# Minibinder variants against a GatB/YqeY domain-containing protein

The target was a GatB/YqeY domain-containing protein from unclassified Dolichocephalovirinae, or possibly one domain of it. All structures and binding outcomes here were computed, not measured.

Target sequence: MSTLKDLQDLALQQRKAAAQGDGGEHAVFLAMILSDAAGLAKAQQRSMTDDDAETAIRSTVKAFEKTLAGDEAKGLKPVEPDSDYARKLIAQRDVIAALVPAPLEGHLLAMAIRDAAQATESEISPKGMGKIMGWLNAQYPGRVDGAKVKAVLASGVA

Starting design: MYREFIRERLLGTIYQYKYQTDEEFRERYFGGDIDDVEELKEKANKILDEHFDEILEEYEKDISS

In silico complex, binder last:
């Protein structure tokens, strides 16, 4: 499985569909994701890799989720769930999220935290955060949200 | 500041929503379709710099409806 190849294939498929007037509503968006990935590689003076594609995708997904949720501390209003803007963002997010392994959430995250704590001989608490995160990031690269792990560890329930 | 945080949001709405879905917006600010992603990004930034308050007003409507 190659995230970069899958992204390139989808972007090409969408561009062809748009050129034929047969769908392709994500052509511009996917081209922009590829451009972001290319920018990461260019900054390192090398060719694009799967890691560049994955980084561009996950960064965009996170940005869209922040936009939808808003940020009260910064005075940024959430997007109304029923709005056309929300629908557009969600559709775009879902298209690219399908190209990378899903982040660990809910029950799966709780199980992974228990495995990490056992493997590192750490307490399921804020004291264990460093060792647990280190293990989780090694086992599930790119799939672990530190804020969610922190919330689980603060609650003490895993 | 709010203005700095909101600028990033407005740039996003230009790329992901207005350019793609609003033909009148696209024609008015971009002059039509743009084939080159780097040119699109450059123009979006200039449009935002020149029309910030107008884009903000549109954004506030878009997120509410």
């Amino acid at each position: 499985m190659s995230t970069l190849k899958d992204l390139q294939d989808l972007a090409l498929q969408q561009r062809k569909a748009a050129a034929q007037g047969d769908g392709g509503e994500h052509a511009v968006f996917l081209a922009m994701i590829l451009s972001d990935a290319a920018g990461l590689a260019k900054a390192q003076q090398r060719s694009m890799t799967d890691d560049d594609a994955e980084t561009a995708i996950r960064s965009t997904v996170k940005a869209f989720e922040k936009t939808l949720a808003g940020d009260e501390a910064k005075g940024l209003k959430p997007v109304e769930p029923d709005s056309d803007y929300a629908r557009k963002l969600i559709a775009q997010r879902d298209v690219i999220a399908a190209l990378v392994p899903a982040p660990l959430e809910g029950h799966l995250l709780a199980m992974a935290i228990r495995d990490a704590a056992q493997a590192t001989e750490s307490e399921i608490s804020p004291k264990g955060m460093g060792k647990i995160m280190g293990w989780l990031n090694a086992q599930y690269p790119g799939r672990v949200d530190g804020a969610k792990v922190k919330a689980v560890l603060a609650s003490g329930v895993a | 500041m709010y203005r700095e945080f909101i600028r990033e949001r407005l740039l996003g709405t230009i790329y992901q929503y207005k350019y793609q879905t609003d033909e009148e917006f696209r024609e008015r600010y971009f002059g039509g379709d743009i084939d080159d992603v780097e040119e699109l990004k450059e123009k979006a930034n200039k449009i935002l710099d020149e029309h910030f308050d107008e884009i903000l007003e549109e954004y506030e409507k878009d997120i509410s409806s």

The 65-residue binder sat against the target through helices 1 and 3. Helix 1 ran from the target's loop around L76, past F64 and Y85, to K88 and V28. Helix 3 met the target's A31, M32, S35 and D36 at one end, and its K77, V79, E80 and Y85 at the other. Each design was compared with its parent, the best design up to that point.

## 1. F to E at position 5

The binder's F5 lay against target K74 and L76. There was reason to expect that this mutation strengthened binding. E5 kept both contacts and added a salt bridge to K74, suggesting that a negative charge suited this lysine better than an aromatic ring. The mutation was carried forward.

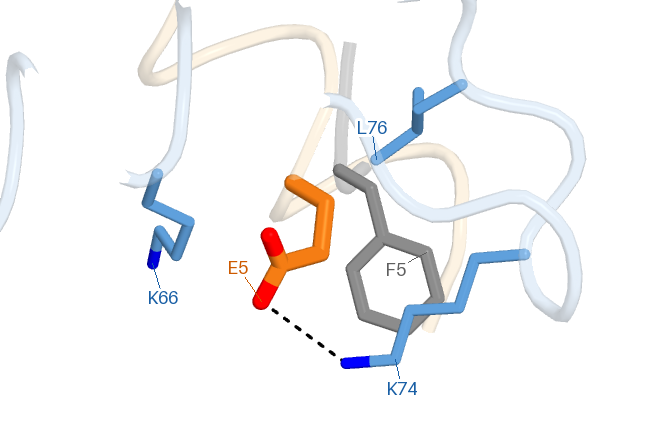
F to E at position 5 is shown with the old side chain gray, the new one orange, and target K66, K74 and L76 blue. These views use one predicted model apiece and draw its polar contacts as dashes; only those that persist from model to model count as bonds in the text.

## 2. Y to R at position 59 and S to A at position 64

Binder Y59 rested on target Y85, while S64 grazed target E80. The variant looked like a far worse binder than the parent in the prediction. It could not be placed reliably, leaving the cause and each mutation's share unknown.

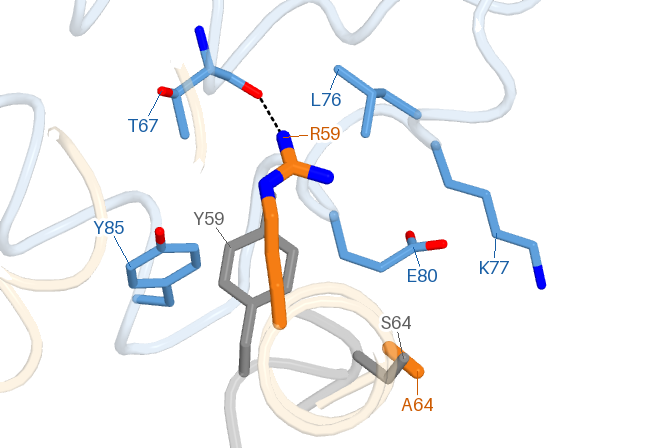
Y to R at position 59 and S to A at position 64 appear with target E80 and Y85.

## 3. G to I at position 12

G12, in binder helix 1, only brushed target Y85. With this mutation, recognition of the target was predicted to improve greatly. I12 reached target A63, F64 and L89, probably filling a hydrophobic space that glycine had left empty. Binder T13 and Q16 also gained backbone hydrogen bonds to target Y85 and Q92, respectively. This design became the parent.

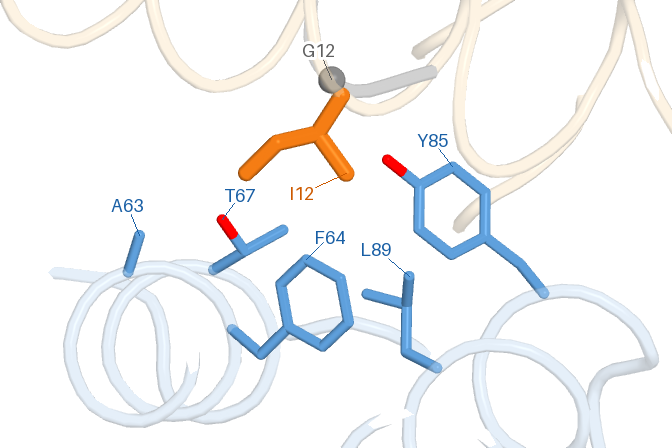
G to I at position 12 appears with target A63, F64 and L89.

## 4. I to L at position 6 and Q to P at position 20

Binder I6 touched target L76, while Q20 contacted target V28 and hydrogen-bonded to K88 and Q92. The binder carrying both mutations fell far short of the parent in modelled binding. No dependable arrangement emerged. Proline may have disrupted helix 1, but its effect was not isolated.

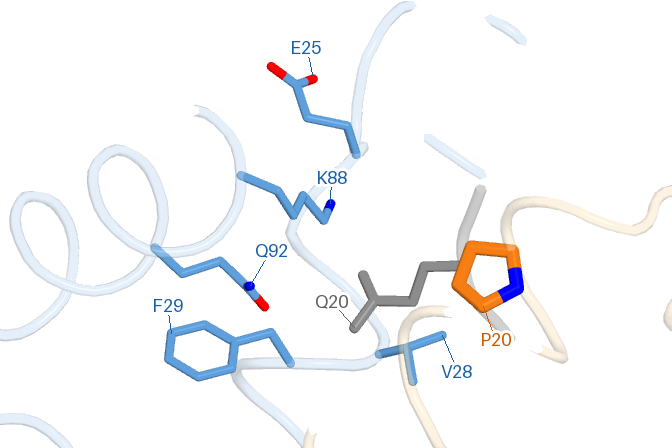
Q to P at position 20 is overlaid on the parent's pose, with target V28, K88 and Q92.

## 5. D to P at position 62

D62, late in binder helix 3, leaned on target Y85. The predicted complex was much looser than the parent's. P62 only skimmed target G75, and binder R9 switched its hydrogen bonding from the backbone of target K66 to that of T67 and K77. Proline, lacking a backbone NH, may have distorted the helix end and shifted the binder.

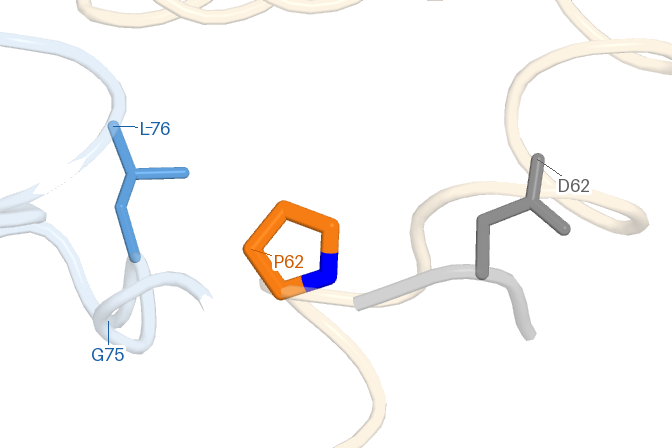
D to P at position 62 appears with target G75 and L76, the parent overlaid on the new pose.

## 6. I to V at position 12 and D to M at position 62

Binder I12 contacted target A63, F64 and L89, and D62 contacted target Y85. Carrying both mutations, the binder was expected to attach far less firmly. M62 still met Y85, but V12 retained only F64. The smaller valine plausibly underfilled the site, although methionine could also have contributed.

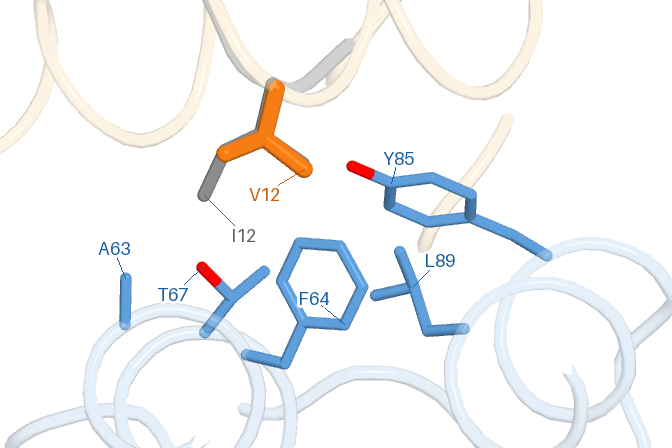
I to V at position 12 appears with target A63, F64 and L89.

## 7. I to M at position 12

The parent's I12 sat among target A63, F64 and L89. There were grounds to expect weaker binding with methionine. M12 kept those partners and added target T67, while binder T13 lost its backbone hydrogen bond to target Y85. A longer, more flexible chain may have fitted less well despite its reach.

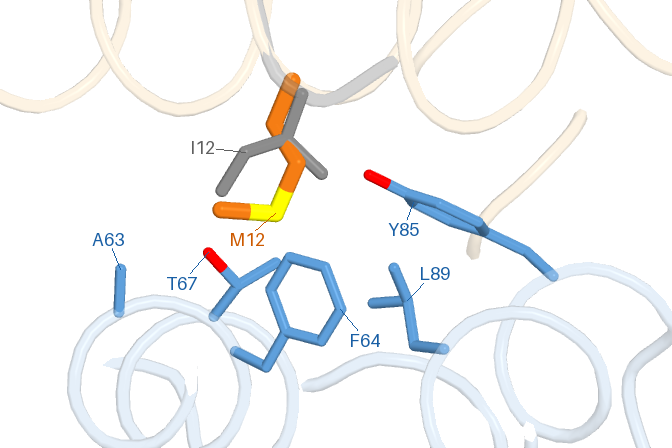
I to M at position 12 appears with target A63, F64, T67 and L89.

## 8. E to D at position 5

Binder E5 formed a salt bridge with target K74. The modelled variant looked like neither a better nor a worse binder than the parent. D5 preserved the bridge and touched target L76, suggesting that charge mattered more than length. The parent kept E5.

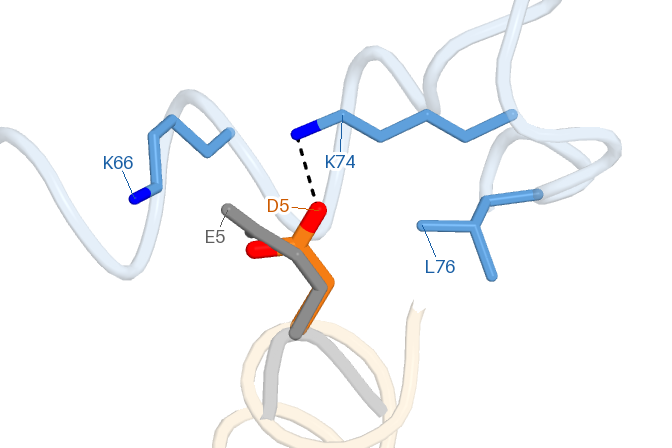
E to D at position 5 appears with target K74 and L76.

## 9. R to L at position 9

Binder R9 hydrogen-bonded to the backbone of target K66 and lay along T67 and L76. With leucine, recognition was predicted to deteriorate sharply. L9 still touched T67 and L76, but its side chain could not donate a hydrogen bond, a likely reason for the decline.

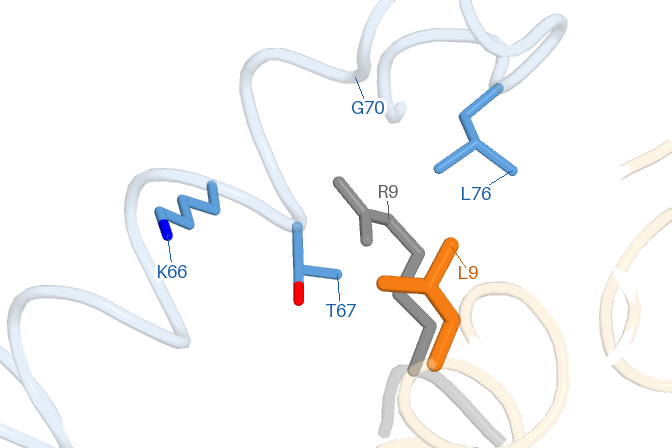
R to L at position 9 appears with target K66, T67 and L76.

## 10. T to V at position 21

T21, in binder helix 1, touched target K88. The binder carrying valine greatly underperformed the parent in computed binding. Its placement was uncertain, so contacts offered no explanation. Because the residues are similar in size, the threonine hydroxyl may have mattered.

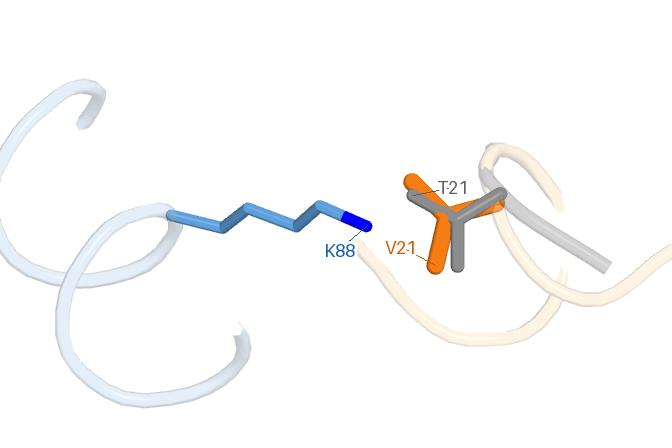
T to V at position 21 appears with target K88.

## 11. S to L at position 65

The binder's last residue, S65, made only glancing contact with target S83 and D84. The complex bearing leucine was predicted to be far looser than the parent's. L65 instead grazed target L76 and K77, while binder Q20 lost target V28 and Q92. These distant changes suggested a shifted binder, though why it would shift was unclear.

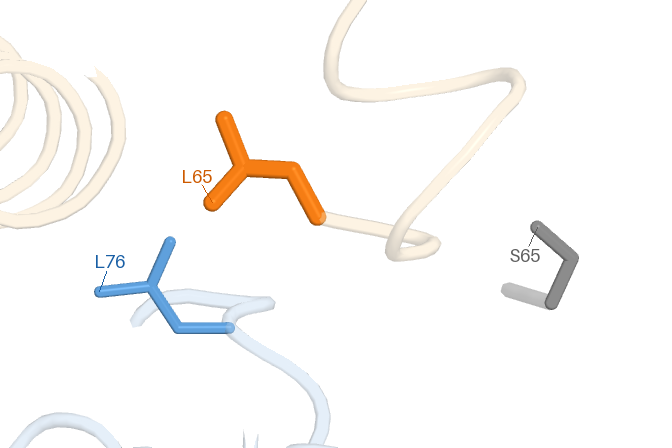
S to L at position 65 appears with target L76, the parent overlaid on the new pose.

## 12. I to D at position 12

Binder I12 covered target A63, F64 and L89. Carrying aspartate, the binder was expected to hold on much less firmly. No reliable complex emerged, plausibly because burying a charge against nonpolar side chains is costly.

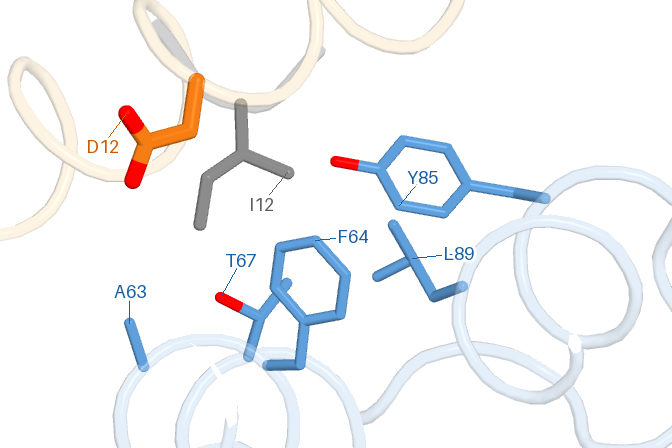
I to D at position 12 is overlaid on the parent's pose, with target A63, F64 and L89.

## 13. D to E at position 62

Binder D62 lay against target Y85. There was reason to expect about the same binding after this mutation. E62 kept both the contact and the charge, and the extra length was apparently tolerated. The parent kept D62.

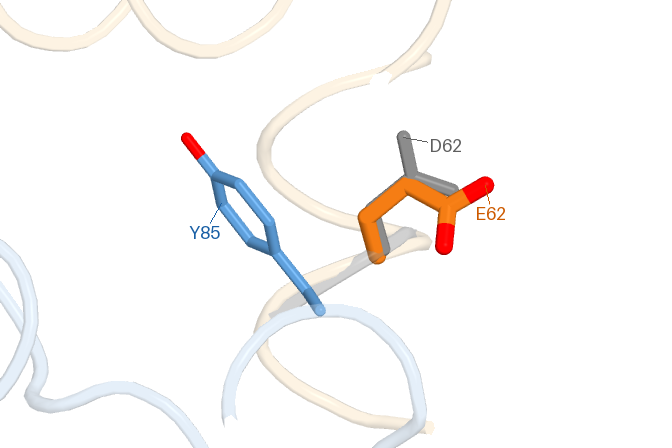
D to E at position 62 appears with target Y85.

## 14. R to W at position 9 and Y to V at position 17

Binder R9 engaged target K66, T67 and L76, while Y17 rested on target D84, Y85 and K88. In the prediction, this variant looked like a much poorer binder than the parent. Its position on the target was unresolved. Losing arginine's hydrogen bond, tyrosine's broad ring, or both could have been responsible.

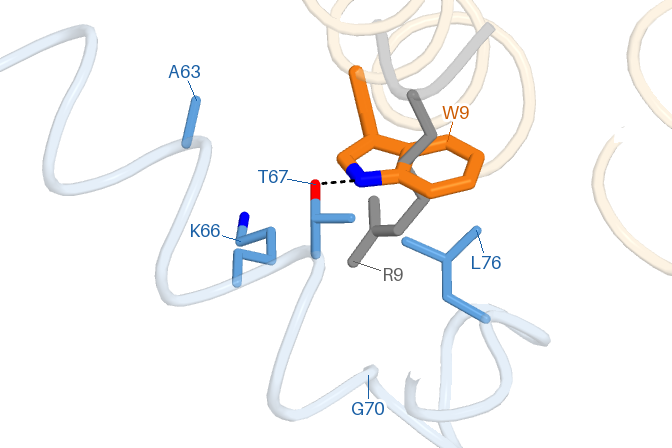
R to W at position 9 appears with target K66, T67 and L76.

## 15. V to I at position 37

V37, in binder helix 3, touched target A31 and M32. With isoleucine, recognition was predicted to continue essentially unaltered. I37 met the same partners, so the added carbon seemed to offer little. The parent kept V37.

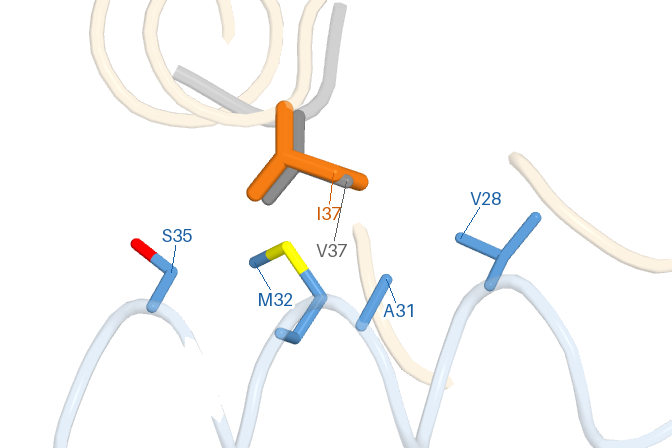
V to I at position 37 appears with target A31 and M32.

## 16. T to Y at position 13 and Y to K at position 15

Binder T13 touched and hydrogen-bonded to target Y85, and Y15 lay on target M32. The binder carrying both mutations outperformed the parent in predicted binding. Y13 kept the packing and backbone hydrogen bond with Y85 but not threonine's side-chain bond, and K15 still met M32. Elsewhere, binder Y59 replaced D62 against Y85, and I12 lost target L89. The contacts did not clearly explain the gain, and neither mutation was tested alone. Both were carried forward.

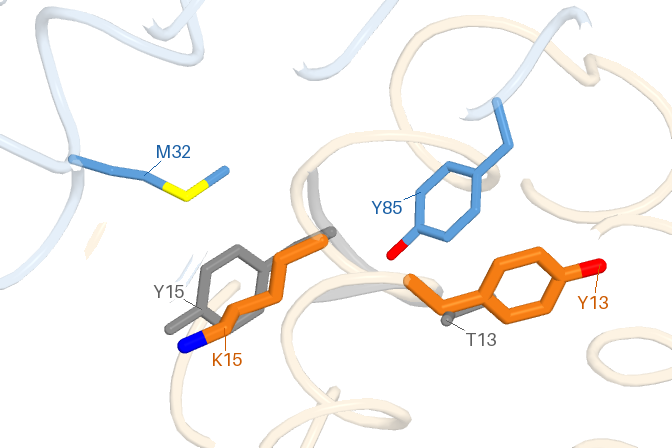
T to Y at position 13 and Y to K at position 15 appear with target M32 and Y85.

## The final design and what the target favored

Design 16 ranked best, with predicted binding far better than the start's. It differed from the start by carrying E5, I12, Y13 and K15.

Final sequence: MYREEIRERLLIYIKQYKYQTDEEFRERYFGGDIDDVEELKEKANKILDEHFDEILEEYEKDISS

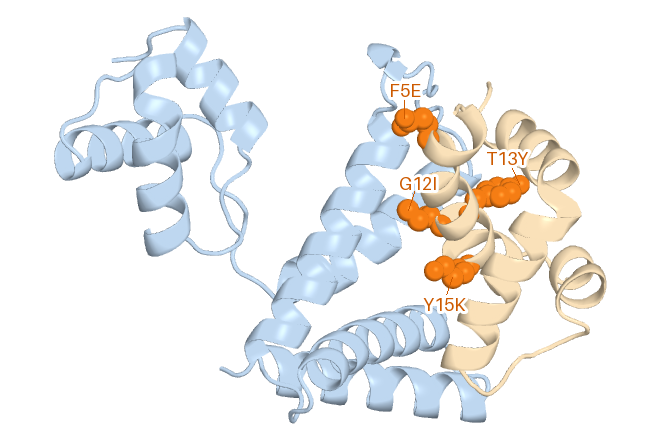
The final complex shows the target in pale blue, the binder in pale orange, and side chains that differ from the start as orange spheres.

The predictions favored an interface built around binder helix 1. Position 12 called for a hydrophobic side chain against target A63 and F64, with isoleucine the best tried. Position 5 suited either acidic residue beside target K74, and position 9 suited arginine, which reached the target's K66 backbone. Threonine was preferred to valine at position 21, and Y13 and K15 were favored as a pair. Binder Q16, Y17 and Q20 covered the target around K88 and Q92, though their individual contributions were untested.

In helix 3, position 37 accepted valine or isoleucine, and position 62 accepted either acid. Binder E38 and K41 supplied polar contacts around target S35, while Y59 and I63 rested on target Y85.

The predictions argued against glycine, aspartate or methionine at position 12, leucine at 9 or 65, and proline at 62. Proline at 20 was also suspect, although it was only tried alongside another mutation.